# Designing a minibinder against a Menderavirus cell wall hydrolase

Our target is a cell wall hydrolase from Menderavirus, or possibly one domain of it.

Target sequence: MFMNKIILMIGLTFPSVMGVSTPEPLPEMPVAIEEAYSEKDVDCLARNIYFEASGESFTGKLSAGFVAFNRSEAKAFPNTICEVVYQKSRGVCQFSWVCQRKNHVPMLRNPMDHQAWEESKWAAIQILEGSAKDPTHGALFYHTVAVNPVWNRKMTQTALIGTHRFFK

Starting binder: MAKYSPLSEAFKKRVLIEAYKSFRAHYKNEDPGSLTEKELERFEEMAPIFKKNAKALGLSHLLD

Structure prediction before any mutation:
């Protein structure tokens, strides 16, 4: 009973006059309840980070991951990590690697691929646990600086990270 | 979804241990003079992240 839905609030104790063991204390103040994430959520996010940003710095990996995370929090998009990553709109994948590859499992051919994959998994963990600050300031879109898509004219640029511009 | 708890500590430890092993193997086996400025910047970025997370997970021995 006392291990309830506020996991960090497990400490409240009632004084007892009957000699019962103390029931769990009322929830301690508050760790805000975050929606729990699974290893599957980590895997979906990490794959997106890997395929979108494997050659980028860790900050670049966080930035790619935060775009997918921010979409999962926004009304205009699916509300789960995996649905956002694999989202299609009129047959077009929102993240192009999803449509471009037959096999969505990272192919780790050398030590650099292994390192990028492990970094991508760790970035996903930090994002989903809320332990990383969003370098993109809530961005929902990005493109490389090498292009200037017409869609960015209606959006606010929120960051420039590495060779990518981020927008919301 | 049917997820009822935070990510397990065992899972996070496993991911961190493998990430750190990959990090060490890459930089230990590279000639320091052959690293690009970008690779050095990545090393400087990642080292404190590993230190912080290893300490939080009771894995400080990985750092030695």
């Amino acid at each position: 009973m006392f291990m309830n839905k506020i996991i960090l609030m497990i400490g409240l104790t009632f004084p007892s006059v009957m000699g019962v063991s103390t029931p769990e204390p009322l929830p301690e103040m508050p760790v805000a309840i975050e929606e729990a994430y699974s290893e599957k959520d980590v895997d979906c996010l990490a794959r997106n980070i890997y395929f979108e940003a494997s050659g980028e710095s860790f900050t670049g990996k966080l930035s790619a991951g935060f775009v997918a995370f921010n979409r999962s929090e926004a009304k205009a998009f699916p509300n789960t990590i995996c649905e956002v990553v694999y989202q299609k709109s009129r047959g077009v994948c929102q993240f192009s690697w999803v449509c471009q590859r037959k096999n969505h499992v990272p192919m780790l051919r050398n030590p650099m691929d292994h390192q990028a994959w492990e970094e991508s998994k760790w970035a996903a963990i930090q994002i989903l646990e809320g332990s990383a600050k969003d370098p993109t300031h809530g961005a929902l879109f990005y493109h490389t600086v090498a292009v200037n898509p017409v869609w960015n004219r209606k959006m606010t640029q929120t960051a420039l990270i590495g060779t990518h511009r981020f927008f919301k | 979804m049917a997820k009822y708890s935070p990510l397990s500590e065992a899972f996070k430890k496993r991911v961190l241990i493998e990430a750190y092993k990959s990090f060490r193997a890459h930089y230990k086996n590279e000639d320091p003079g052959s690293l690009t400025e970008k690779e050095l910047e990545r090393f400087e970025e990642m080292a404190p992240i590993f230190k912080k997370n290893a300490k939080a997970l009771g894995l400080s021995h990985l750092l030695d």

Every structure and binding outcome here comes from a computer prediction, with no laboratory measurement behind it.

## Around the target's Trp122 and Phe58

We begin by changing the binder's Leu16 to Lys, and the result is a large predicted loss. Leu16, on the first helix, rests against the target's Trp122. The mutant cannot be placed reliably on the target, so we can only infer that a charged, flexible chain is a poor replacement for leucine against that ring.

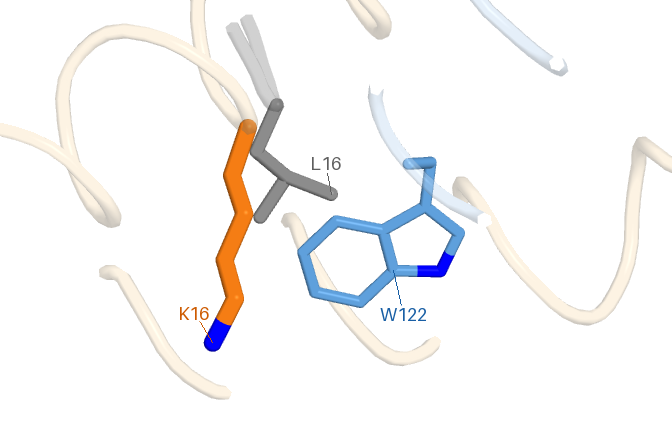
Leu16 to Lys beside the target's Trp122, with the old side chain in gray, the new one in orange and target residues in blue. In every panel, a dashed line is a polar contact in that particular model; some don't hold up in repeat predictions, and the text doesn't count them.

On the binder's second helix, Glu45 to His is predicted to weaken binding. The glutamate lies against the target's Ser57 and Phe58 and hydrogen-bonds to the backbone of Phe58 and Thr59. Histidine leaves the pose uncertain, perhaps because its ring cannot match a carboxylate as a partner for backbone NH groups.

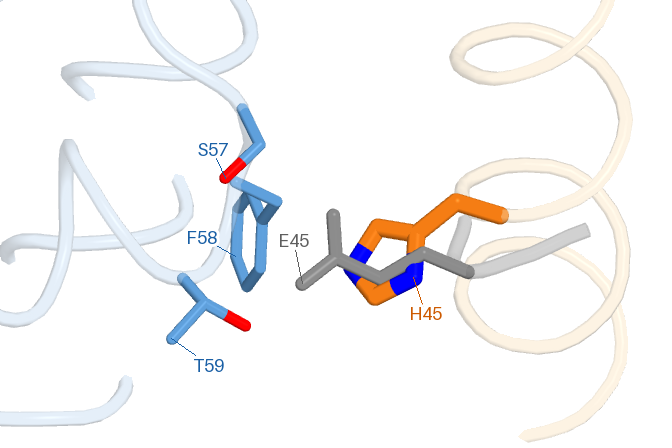
Glu45 to His near the target's Ser57, Phe58 and Thr59.

Further along that helix, Asn53 to Arg underperforms badly in silico. Asn53 also touches the target's Trp122, and with arginine no dependable pose emerges. There may be too little room for so long a charged side chain.

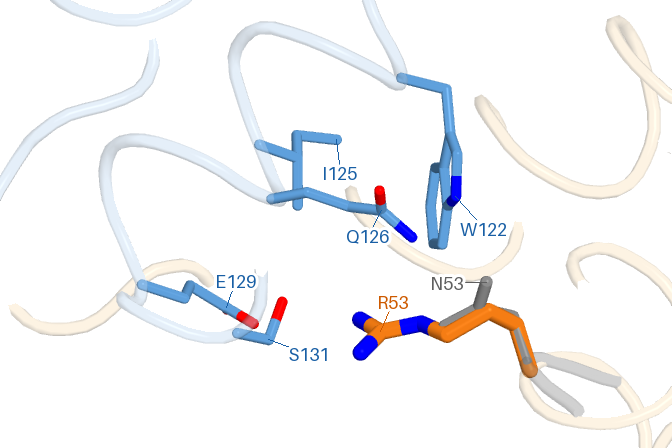
Asn53 to Arg, overlaid on the earlier pose, near the target's Trp122, Ile125 and Glu129.

Now take Glu45 to Gln, which gives a predicted loss. Glutamine keeps the length of the side chain that reaches the target's Phe58 and Thr59, yet the placement again becomes unreliable. That suggests the negative charge matters to those hydrogen bonds.

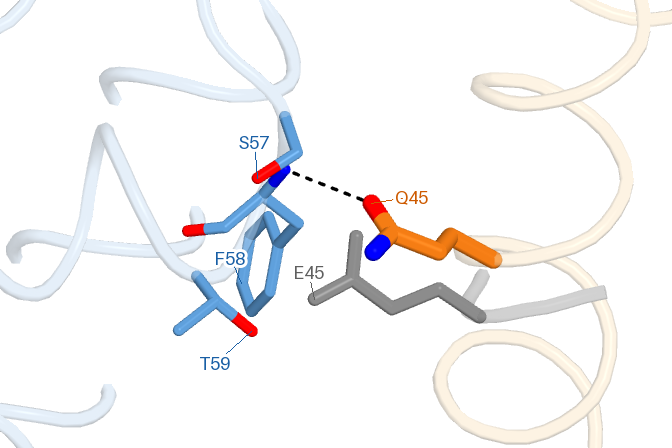
Glu45 to Gln alongside the target's Ser57, Phe58 and Thr59.

## The binder's N-terminal loop and outlying positions

In the loop before the first helix, Leu7 to His is predicted to weaken binding. Leucine sits against the target's Ser38, Val42 and Ile125, a largely nonpolar patch. The mutant has no trustworthy pose, and a plausible reason is that histidine is too polar for this spot.

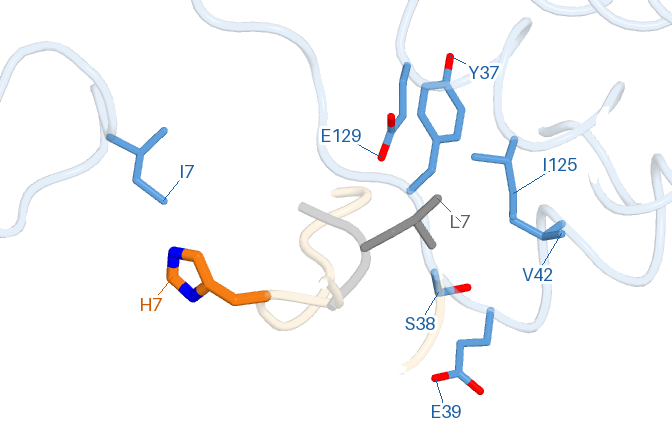
Leu7 to His, overlaid on the earlier pose, near the target's Ser38, Val42 and Ile125.

Leu7 to Phe brings a large predicted gain. Phenylalanine keeps leucine's partners and also reaches the target's Tyr37, Leu128 and Glu129. Since histidine has a ring too, the benefit seems to come from nonpolar bulk that covers more of the patch. This mutant becomes the current lead.

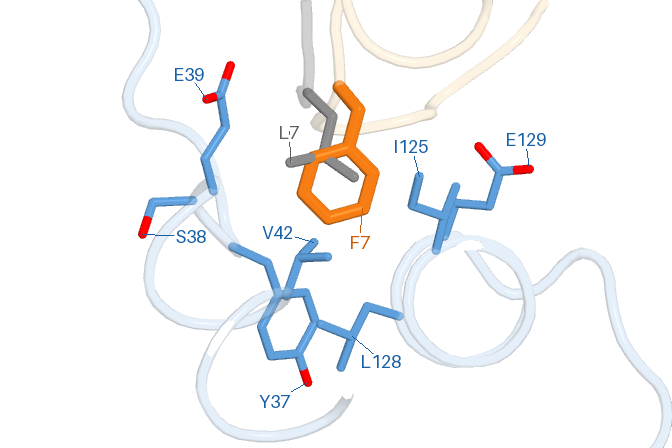
Leu7 to Phe among the target's Tyr37, Ser38, Val42, Ile125, Leu128 and Glu129.

Pro48 to Glu, on the second helix, outperforms the current lead in silico. Neither residue holds a contact with the target, so the effect looks indirect: removing a proline may let the helix form more regularly. Elsewhere, the binder's Ser22 meets the target's His114, and the binder's His26 touches Pro111 and hydrogen-bonds to Gln115, while its Glu45 loses contact with the target's Ser57. We carry Glu48 forward with Phe7.

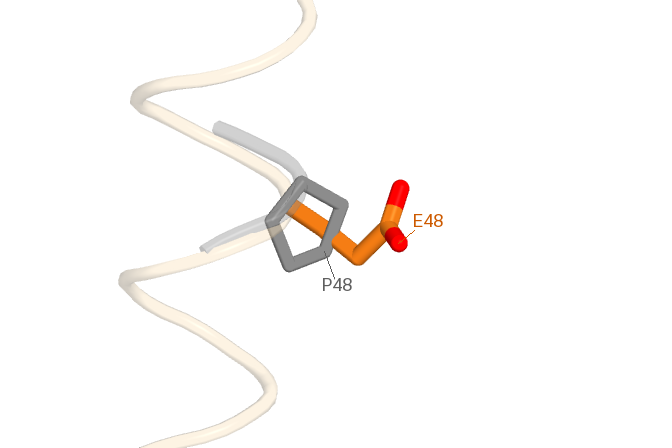
Pro48 to Glu, with no target residue close enough to be drawn.

The next mutant combines Ala2 to Leu, Ala25 to Ile and Lys38 to Tyr, for a predicted loss. On the first helix, Ile25 firms up alanine's faint contact with the target's Pro111. Leu2 in the loop and Tyr38 on the second helix replace residues with no lasting contact, but only graze the target, at Leu128 and Glu129 and at Gly55 to Ser57 respectively. The salt bridge from the binder's Arg14 to the target's Glu39 also disappears. We cannot assign the loss to any one substitution.

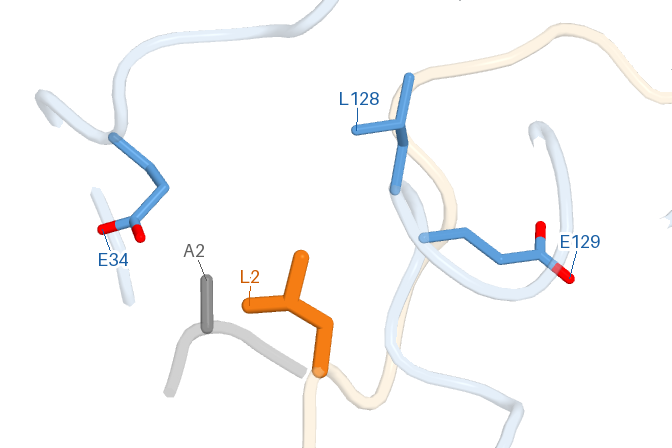
Ala2 to Leu near the target's Glu34, Leu128 and Glu129.

Back in the loop, Ser5 to Pro underperforms in silico. Serine touches and hydrogen-bonds to the target's Glu129, whereas proline, which cannot donate a hydrogen bond, only brushes Glu34 and Glu129. The pose moves, and the binder's Lys3 and Tyr4 find polar partners, including the target's Glu73 and Asp41. These apparently fail to compensate, as the binder's Pro6 and Phe7 both leave the target's Tyr37 and Pro6 also leaves Glu129.

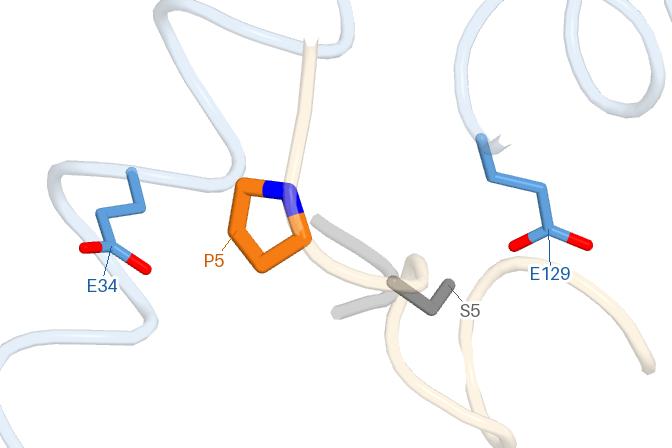
Ser5 to Pro near the target's Glu34 and Glu129.

## The target's Phe58 and Thr59

Returning to the second helix, Glu45 to Lys is predicted to weaken binding sharply. In the current lead, the glutamate still rests on the target's Phe58 and bonds to the backbone there and at Thr59, with a further hydrogen bond to Thr59. Lysine reverses the charge and cannot accept those bonds, which probably explains why no reliable pose remains.

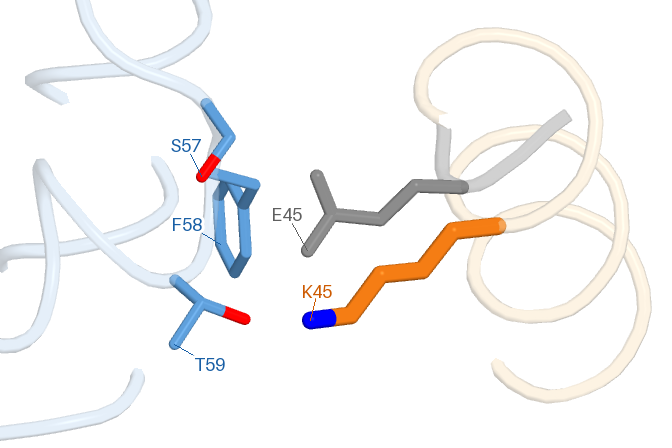
Glu45 to Lys, overlaid on the earlier pose, by the target's Ser57, Phe58 and Thr59.

What about Glu45 to Asp? It is a large predicted loss. Aspartate keeps the charge but is one carbon shorter, and it holds no stable contact with the target. Taken with histidine, glutamine and lysine, this implies that the site needs both a carboxylate and the reach to deliver it.

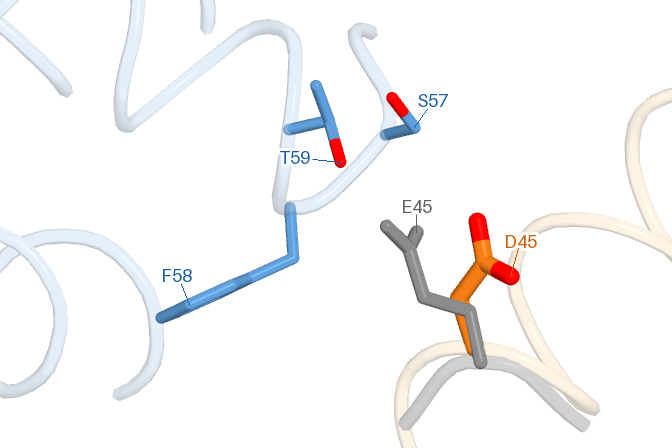
Glu45 to Asp opposite the target's Ser57, Phe58 and Thr59.

## The binder's first helix and the loop before it

Arg14 to His, Leu16 to Phe and Ala25 to Ser, all on the first helix, together fall far behind the current lead in silico. His14 gives up arginine's salt bridge to the target's Glu39, Phe16 stays on Trp122 as leucine did, and Ser25 loses alanine's light touch on Pro111. The binder shifts, and its Ser22 parts from the target's His114. With the substitutions bundled, we cannot tell which does the damage.

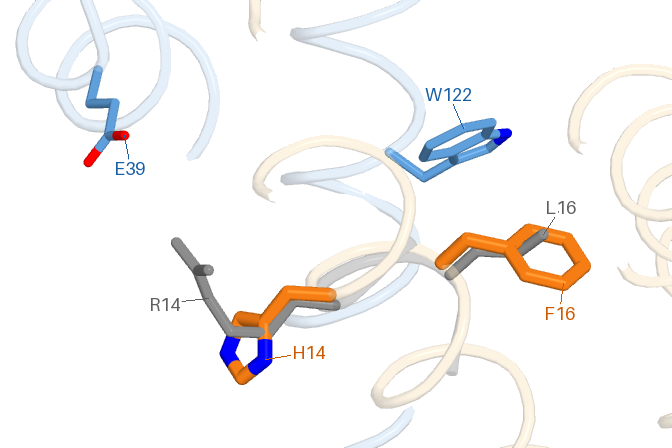
Arg14 to His and Leu16 to Phe, with the target's Glu39 and Trp122.

Pro6 to Lys leaves predicted binding about the same. Proline lies against the target's Tyr37 and Glu129, while lysine makes a backbone hydrogen bond to Glu35. In the shifted pose, the binder's Lys3 bonds through its backbone to the target's Tyr37, and the binder's Tyr4 settles on Phe69 and Leu128. Meanwhile its Ser5 and Arg14 lose their bonds to the target's Glu129 and Glu39. The trade seems even, and we keep the current lead.

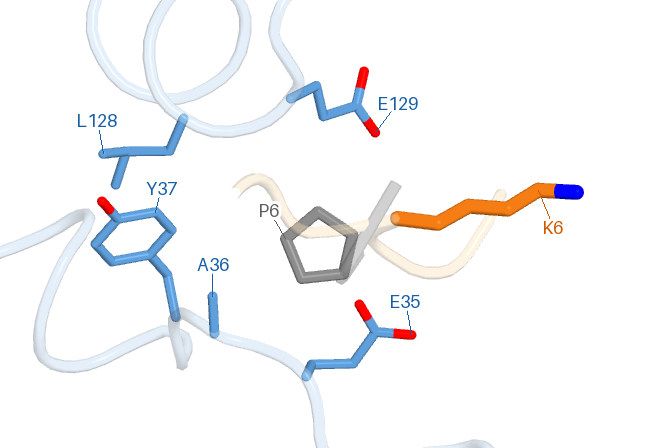
Pro6 to Lys near the target's Glu35, Tyr37 and Glu129.

With Glu18 to Asp, the prediction hardly moves. The binder's glutamate leans on the target's Glu118, and aspartate leaves a like charge close to it. The binder's Lys12 also loses contact with the target's Trp122. One acid beside another may have contributed little to begin with, and the substitution is not kept.

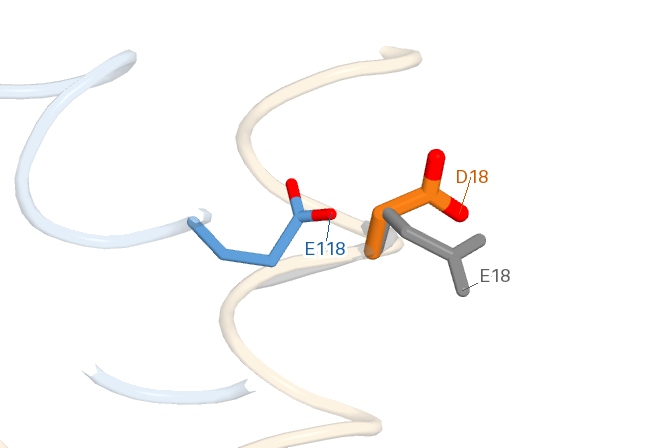
Glu18 to Asp next to the target's Glu118.

Phe11 to Tyr is likewise neutral in silico. The binder's ring stays on the target's Glu39 and Ile125, though it no longer touches Val42. The added hydroxyl appears to be tolerated without offering an advantage, so the current lead stands.

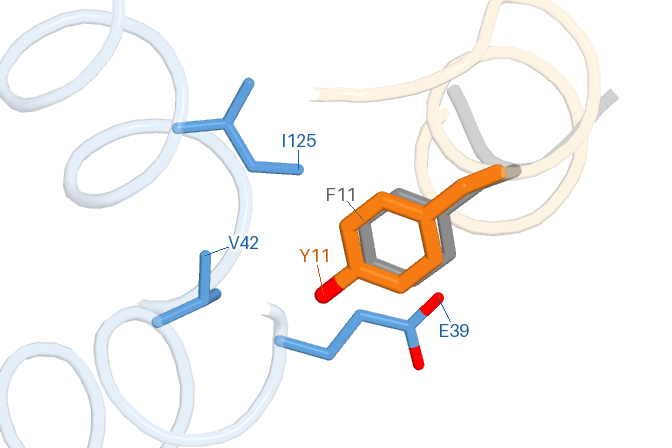
Phe11 to Tyr beside the target's Glu39, Val42 and Ile125.

## Across both binder helices

On the second helix, Arg42 to Tyr produces a large predicted loss. Arginine hydrogen-bonds to the backbone of the target's Gly55 and lies along Glu56 and Ser57. Tyrosine keeps Ser57 but turns to Gln115 and Glu119, hydrogen-bonding to both, and the binder's His26 comes off the target's Pro111. The new bonds apparently cannot replace a positive side chain anchored at this acidic loop.

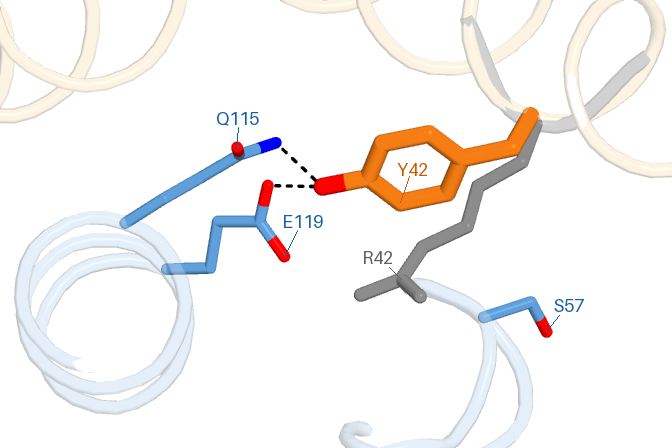
Arg42 to Tyr, with the earlier binder overlaid on the new pose, near the target's Ser57, Gln115 and Glu119.

Combining Pro6 to Lys, Phe11 to Tyr and Ala19 to Met is predicted to strengthen binding. On the first helix, Ala19 touches only the target's Glu118, while methionine extends to Glu119 and Trp122 as well. Tyr11 keeps all of phenylalanine's partners, and Lys6 trades proline's packing for a light brush with the target's Glu35 and Glu129. As the pose shifts, the binder's Tyr4 gains the target's Leu128, Glu129 and Gly130. Its Ser5 loses the bond to Glu129, its Phe7 leaves Ile125 and its Lys12 leaves Trp122.

Lys6 and Tyr11 are each neutral alone, which makes methionine's added packing an attractive explanation. But we never see Met19 by itself, so the credit belongs to the combination, and we keep all three.

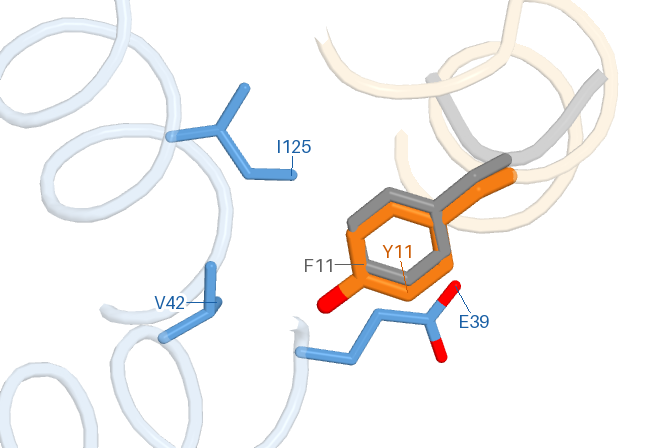
Phe11 to Tyr within the combined mutant, beside the target's Glu39, Val42 and Ile125.

## The interface as a whole

That mutant is the best design overall, carrying Lys6, Phe7, Tyr11, Met19 and Glu48. Its interface is modelled with confidence, and it is predicted to bind far better than the starting design.

Final binder: MAKYSKFSEAYKKRVLIEMYKSFRAHYKNEDPGSLTEKELERFEEMAEIFKKNAKALGLSHLLD

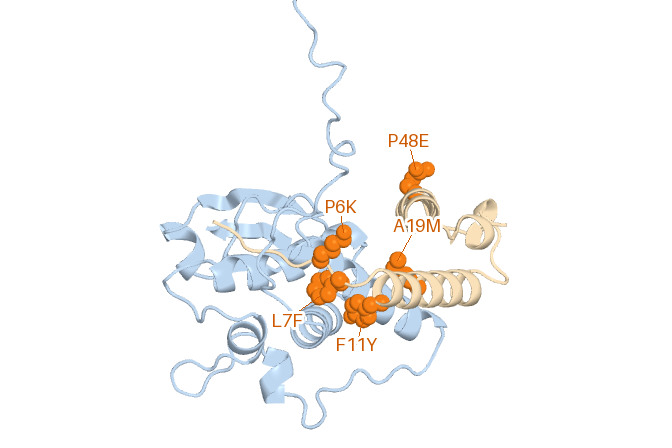
The final complex, with the target in pale blue, the binder in pale orange and the side chains that differ from the start as orange spheres.

So what does this target want? The predictions favor nonpolar cover over its Val42, Trp122, Ile125 and Leu128. On the binder, that means phenylalanine at position 7, either phenylalanine or tyrosine at 11, and Val15 and Leu16 against Trp122. Met19 joins them there, though its support comes only from a combination.

On the second helix, the predictions favor Glu45 for the backbone of the target's Phe58 and Thr59, and Arg42 for the backbone of its Gly55. The binder's Met46 and Ile49 also cover Phe58, and its Lys12 pairs with the target's Glu129, although none of these is varied here. Binder position 48 does better with glutamate than proline, even without touching the target.

The predictions argue against lysine at binder position 16 or arginine at 53, both beside the target's Trp122, and against histidine at 7, proline at 5 and tyrosine at 42. They are most consistent about Glu45, where shortening the side chain, removing its charge or reversing it is each expected to weaken binding.